Biochemist: The target is a Knr4/Smi1-like domain-containing protein, with this sequence: MPDRLTEVLAVLGPGEHRFADAAAWAELEAGLGMALPADFKAVVDAHAPIRINHHLSLHHPATDRWNLGKWIRETARAWADVDFDEEEWENPEEDPRTALGLSEVTFGTAGGLIPIAGTDRGKYVFLAPLPDDDSNDGDSDDRNGDDPGLRLCVVDQDVCWYEYRMSFTEWLHRYLAGEDMGGPNSSAFYPGPVDLQYLPMSRDGRPAAWSGPDR

The starting design is a 72-residue minibinder: MSFAERIVEDARRDPELRRMLEGMGLKPENVAKRKLIFWYLQYTQGLFNLSDPENRRKYDLIRALDERVRRR

Folding the sequences together gives this model.
Amino acid sequence: MPDRLTEVLAVLGPGEHRFADAAAWAELEAGLGMALPADFKAVVDAHAPIRINHHLSLHHPATDRWNLGKWIRETARAWADVDFDEEEWENPEEDPRTALGLSEVTFGTAGGLIPIAGTDRGKYVFLAPLPDDDSNDGDSDDRNGDDPGLRLCVVDQDVCWYEYRMSFTEWLHRYLAGEDMGGPNSSAFYPGPVDLQYLPMSRDGRPAAWSGPDR
Amino acid sequence: MSFAERIVEDARRDPELRRMLEGMGLKPENVAKRKLIFWYLQYTQGLFNLSDPENRRKYDLIRALDERVRRR
Repeated sequence: MPDRLTEVLAVLGPGEHRFADAAAWAELEAGLGMALPADFKAVVDAHAPIRINHHLSLHHPATDRWNLGKWIRETARAWADVDFDEEEWENPEEDPRTALGLSEVTFGTAGGLIPIAGTDRGKYVFLAPLPDDDSNDGDSDDRNGDDPGLRLCVVDQDVCWYEYRMSFTEWLHRYLAGEDMGGPNSSAFYPGPVDLQYLPMSRDGRPAAWSGPDR
Repeated sequence: MSFAERIVEDARRDPELRRMLEGMGLKPENVAKRKLIFWYLQYTQGLFNLSDPENRRKYDLIRALDERVRRR
């Protein structure tokens, strides 16, 4: 799937690359057991840690605050307490196995859901493996490029899962254009114009328009 | 025992706690555990929008429950 890195950076600007750090990425990827998509890493290196439209937060693997590796581990640890076989589902789409077409769901390591962003409305954006029955039959040769064999998904506060079969920068490009990228009617929570805020590196700093509690 | 497991267990013996959970759409016997896990994660990560009334209600609930657990 094509990425939209150029278009995203045209909207957000080229970025100051304040914390870009190849060793931090290598350490994170080694701990995950997988490479992360190049377009995601490029946006994060250019801009993160940031909040977009007072809503979407991107963390960075090299920073003490808003650390992506810590975010992934904390999120995975929490979800490890959910026993999907013992849950009672009011809606089949609340079960990520059904919603995402996966026989097993794990978090925070290769083969599982990797949280990469959060929102001020408690939605989490994940990199997800492709569905079990949606094999990449381009055996090795087709996968030698930049295609990581991944998609995105979003979970909302009611534990409903939404699939987006696209690159991170395609997802973000549509998000910046005001499309519903966190489930139905979600664009109501990130109205334009596009706004970027640096997340504060100290507890005393605040984004000017941040309405949630200070971190 | 996790935060969610403590709350679900306590709600079996505390009608006021059970009523509080049910008022938020949390059924201790089947729905509350995953939503309590998820909302507690949001609470610890600072992802509630306190200007939003529904988020404020969830935040206030989780903060109150966290205080109960810490007092034990």

How does it sit?

Structural biologist: Mostly on its third helix. Binder residues Ile37, Phe38 and Leu41 lie against the target's Ala78, Trp79, Val82 and Tyr124, while binder Arg34 pairs with target glutamates. The following loop and fourth helix reach the target's Asp120, Arg121 and Gln157. All structures and outcomes here are computed, with effects judged by comparing predicted interfaces rather than by measurement.

Biochemist: Take the best design so far as the template. What about a candidate with Leu41 to Phe, Gln45 to Ile and Phe48 to Met?

Structural biologist: Leu41 rests on the target's Thr75, Ala78 and Tyr124, Gln45 hydrogen-bonds to Thr75 and Tyr124, and Phe48 grazes target Gln157. Predicted binding is far weaker, and no reliable placement emerges. Crowding or lost hydrogen bonds could be responsible, but the substitutions cannot be separated.

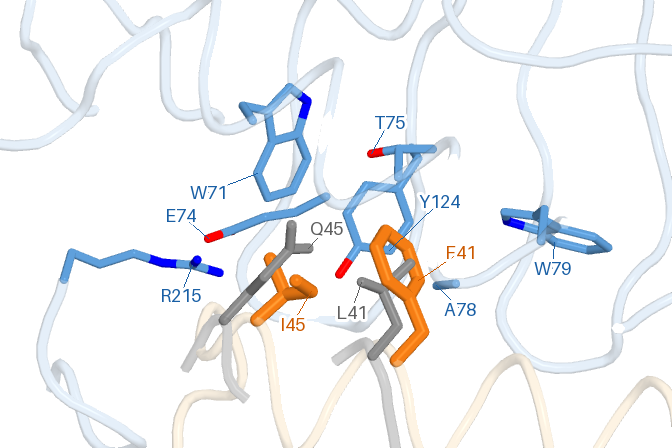
Leu41 to Phe and Gln45 to Ile near Thr75, Ala78 and Tyr124, with old side chains gray, new ones orange and target residues blue. Only one of the repeated predictions is pictured each time, with dashes for its possible hydrogen bonds; the discussion ignores those that don't recur across predictions.

Biochemist: And Asn55 to Gln?

Structural biologist: Asn55, in the fourth helix, hydrogen-bonds to target Gln157. The candidate outperforms the template in silico and replaces it. Gln55 keeps that bond and also leans on target Arg121, probably thanks to its extra methylene.

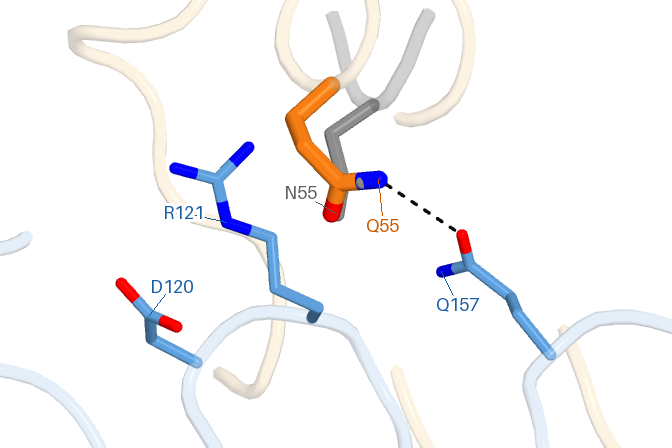
Asn55 to Gln beside target Asp120, Arg121 and Gln157.

Biochemist: What does Phe38 to Leu do?

Structural biologist: The ring touches the target's Trp79, Tyr124, Val155, Gln157 and Val159. The substitution is predicted to be neutral, so the template stands. Leucine meets only Trp79 and Val82, suggesting that the ring's wider reach is dispensable.

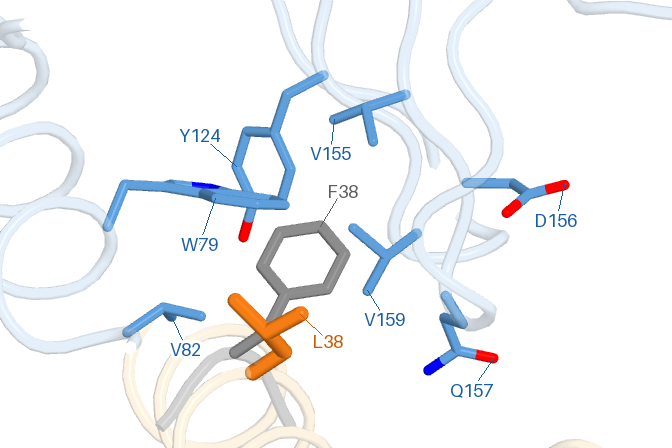
Phe38 to Leu among target Trp79, Val82 and Tyr124.

Biochemist: How about its neighbour, Ile37 to Phe?

Structural biologist: Ile37 sits against the target's Ala78, Asp81 and Val82. This candidate scores far below the template and has no dependable docked position. A ring may be too bulky where the two chains approach closely.

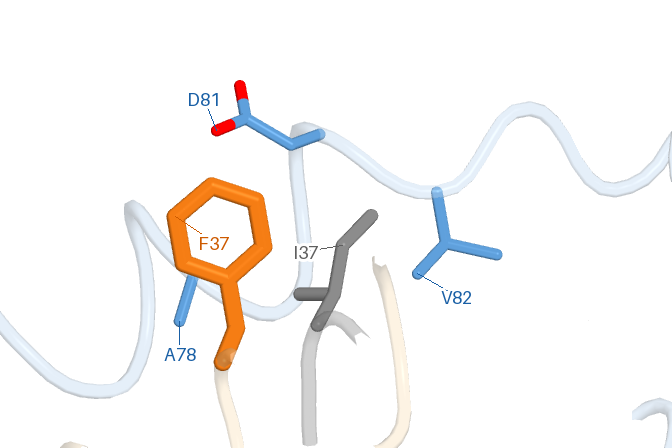
Ile37 to Phe near target Ala78, Asp81 and Val82.

Biochemist: And Leu41 to Asn?

Structural biologist: That leucine covers the target's Thr75, Ala78 and Tyr124. The change is predicted to be strongly deleterious. Asparagine retains only Ala78, and the binder's loop loses backbone hydrogen bonds to target Asp120 and Gly122. A short polar group probably cannot replace the nonpolar packing.

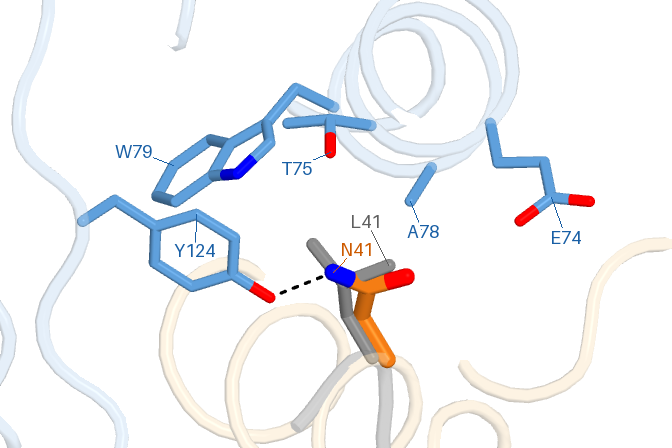
Leu41 to Asn facing target Thr75, Ala78 and Tyr124.

Biochemist: What happens with Val31 to Lys, Phe38 to Leu and Leu47 to Met together?

Structural biologist: In this template Val31 has no lasting target contact, Phe38 lies against the patch around target Trp79, and Leu47 touches target Trp71 and Tyr124. Predicted binding is stronger, making this the new template. Lys31 forms salt bridges with the target's Glu90 and Glu94, Leu38 meets Trp79, Val82 and Val159, and Met47 lies on Gly118 and Thr119. Leu38 alone was neutral, so charge pairing or the new loop packing may explain the gain, though neither is isolated.

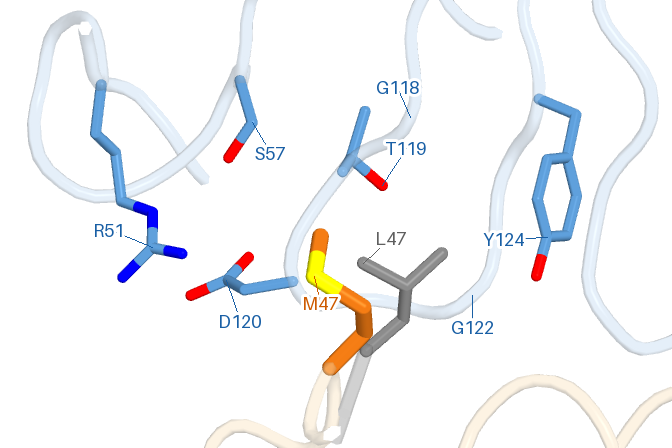
Leu47 to Met near target Gly118, Thr119 and Tyr124.

Biochemist: What about Lys58 to Met?

Structural biologist: Lys58, in the fourth helix, hydrogen-bonds to target Gln157. The candidate scores level with the template and is not adopted. Methionine makes no steady contact, and the binder shifts, bringing its Ser2 to target Asp81, which may offset the loss.

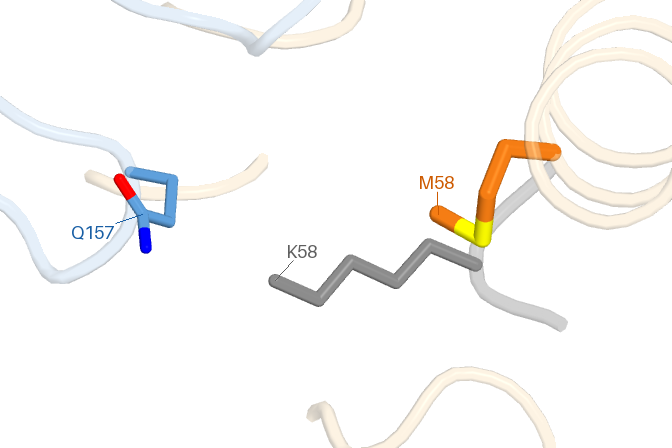
Lys58 to Met beside target Gln157.

Biochemist: And Lys35 to His?

Structural biologist: Lys35 makes a salt bridge with target Asp158. Predicted binding is essentially unchanged, and lysine stays. Histidine touches target Val159 instead, so that bridge appears optional.

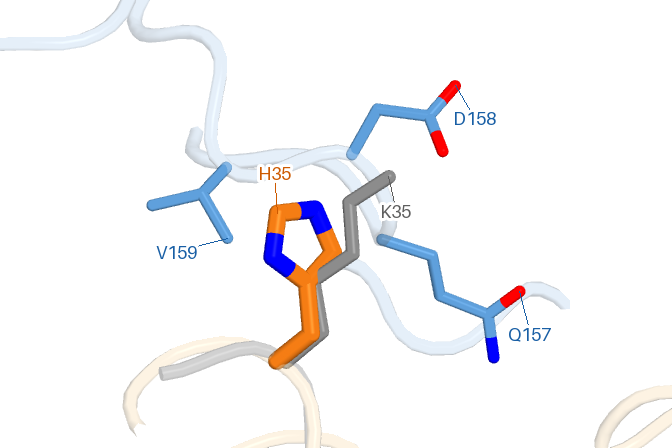
Lys35 to His near target Asp158 and Val159.

Biochemist: Suppose Leu38 to Met, Leu41 to Met and Gln42 to Pro are combined?

Structural biologist: Leu38 contacts the target's Trp79, Val82 and Val159, and Leu41 its Thr75, Ala78 and Tyr124. Gln42 rests on target Gly122 and hydrogen-bonds to Gln157. The combination underperforms badly in silico. The binder moves, both methionines reach Tyr124, and proline only brushes Thr119 and Gly122. Proline lacks a backbone NH and may distort the helix, although it is not tested alone.

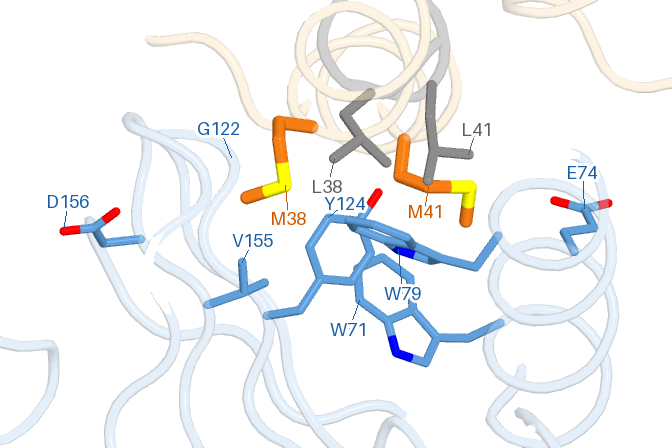
Leu38 to Met and Leu41 to Met near target Trp71, Trp79 and Tyr124.

Biochemist: What does Leu41 to Met do by itself?

Structural biologist: Again the leucine starts on the target's Thr75, Ala78 and Tyr124. The candidate scores below the template. Methionine keeps those partners and adds Trp79, but the binder shifts. Leucine's compact shape seems to matter as well as its hydrophobicity.

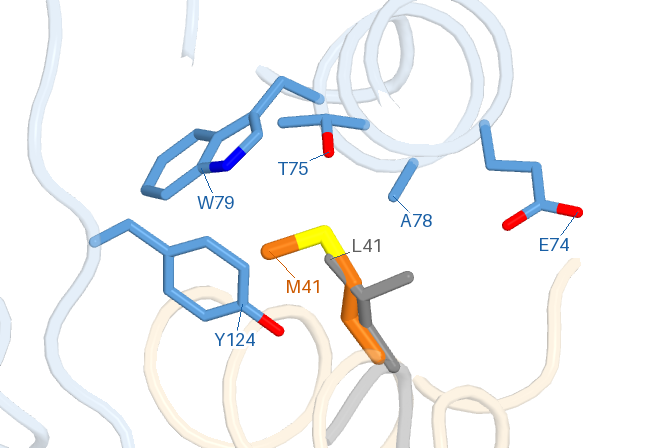
Leu41 to Met among target Thr75, Ala78, Trp79 and Tyr124.

Biochemist: And Gln55 to Asn?

Structural biologist: Gln55 lies on target Arg121 and hydrogen-bonds to Gln157. The reversal is predicted to be deleterious. Asparagine now only skims them and Asp120, supporting the idea that this position needs the longer reach.

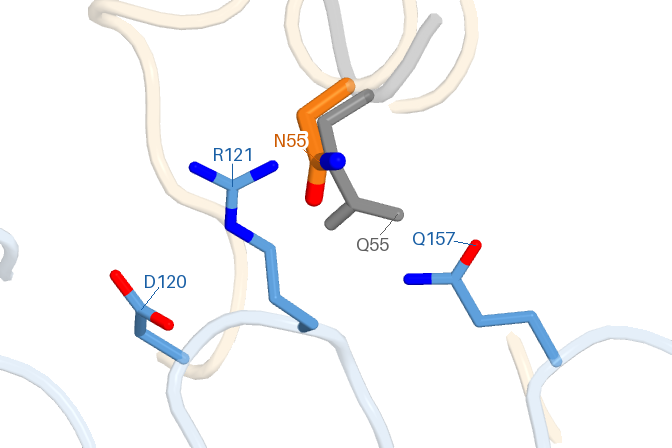
Gln55 to Asn beside target Asp120, Arg121 and Gln157.

Biochemist: How does Leu38 to Gln fare?

Structural biologist: Leu38 nestles against the target's Trp79, Val82 and Val159. The predicted effect is neutral, and leucine is retained. Glutamine still touches Trp79 and hydrogen-bonds to the target backbone at Gly122 and Asp156, which plausibly compensates for lost nonpolar contact.

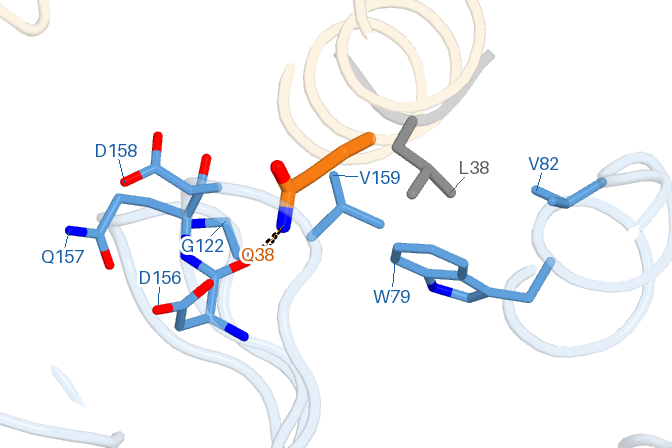
Leu38 to Gln near target Trp79, Gly122 and Asp156.

Biochemist: What about Met47 to Ile?

Structural biologist: Met47 extends from the binder's loop onto target Gly118 and Thr119. Predicted binding is weaker. Isoleucine makes only glancing contact with the target's Trp71, Thr119, Asp120 and Tyr124. Branching next to the backbone, absent in leucine and methionine, may fit poorly here.

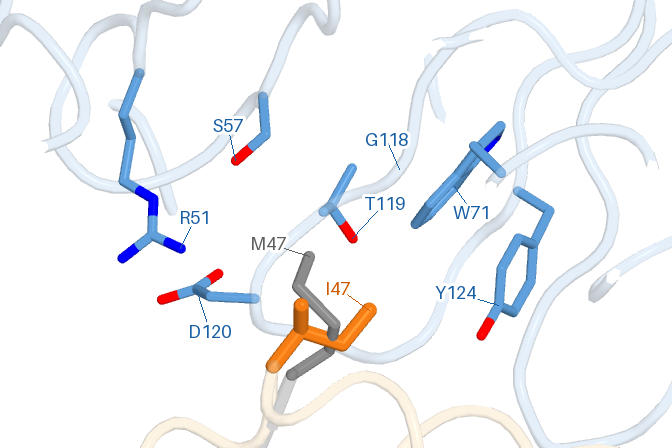
Met47 to Ile near target Gly118, Thr119 and Tyr124.

Biochemist: And Thr44 to Arg?

Structural biologist: Thr44, in the third helix, has no consistent target partner. The substitution is predicted to be beneficial and enters the template. Arginine reaches target Glu74 to form a salt bridge, which apparently outweighs the nearby positive charge of target Arg215.

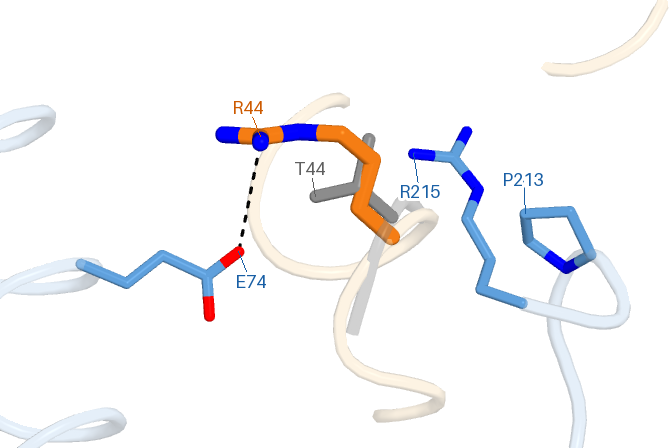
Thr44 to Arg near target Glu74 and Arg215.

Biochemist: What comes of Ile37 to Thr?

Structural biologist: Ile37 now presses on target Asp81 and Val82. This candidate underperforms the template in silico. Threonine scarcely reaches Ala78 and Val82. Together with the phenylalanine result, that suggests a need for a medium-sized nonpolar side chain.

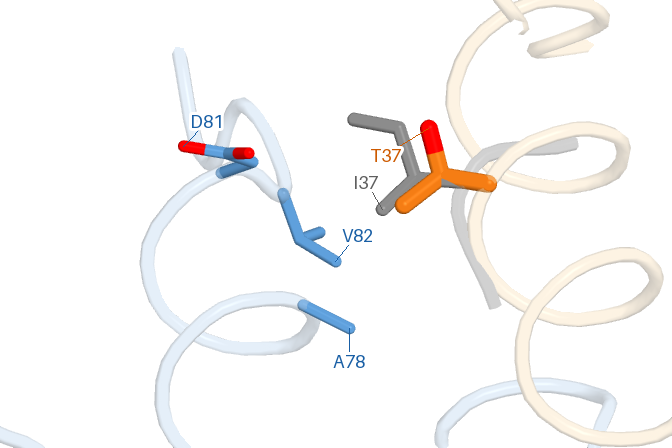
Ile37 to Thr facing target Ala78, Asp81 and Val82.

Biochemist: Which design is best overall?

Structural biologist: The one carrying Val31 to Lys, Phe38 to Leu, Thr44 to Arg, Leu47 to Met and Asn55 to Gln. It scores far above the start, with a confidently predicted interface.

Its sequence is: MSFAERIVEDARRDPELRRMLEGMGLKPENKAKRKLILWYLQYRQGMFNLSDPEQRRKYDLIRALDERVRRR

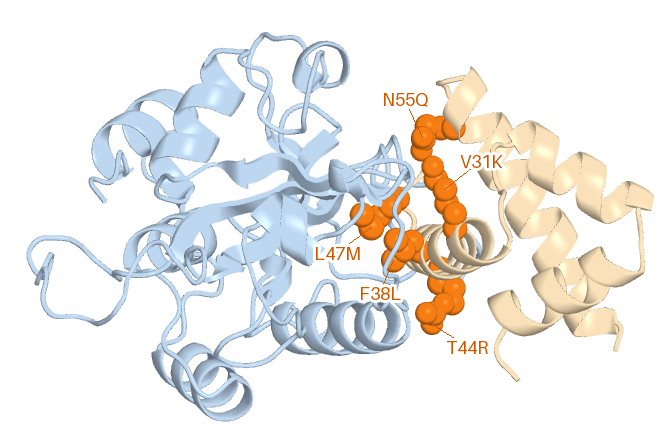
The final complex, with the target pale blue, the binder pale orange and side chains that differ from the start as orange spheres.

Biochemist: So what does this target want from a binder?

Structural biologist: The predictions favor a helix with Ile37 and Leu41 fitted against the target's helical face from Thr75 to Val82. Around that core they favor long, positive side chains facing acidic ones: binder Arg44 toward target Glu74 and, less certainly, Lys31 toward Glu94. Binder position 55 does better with glutamine than asparagine, bridging target Arg121 and Gln157, and position 47 does better with methionine than isoleucine. Binder Arg34, Gln42 and Gln45 supply further polar contacts, though none is varied alone, while positions 35, 38 and 58 tolerate the single changes tried. The predictions argue against bulky or small polar residues at 37, against replacing Leu41, and tentatively against proline within the contact helix.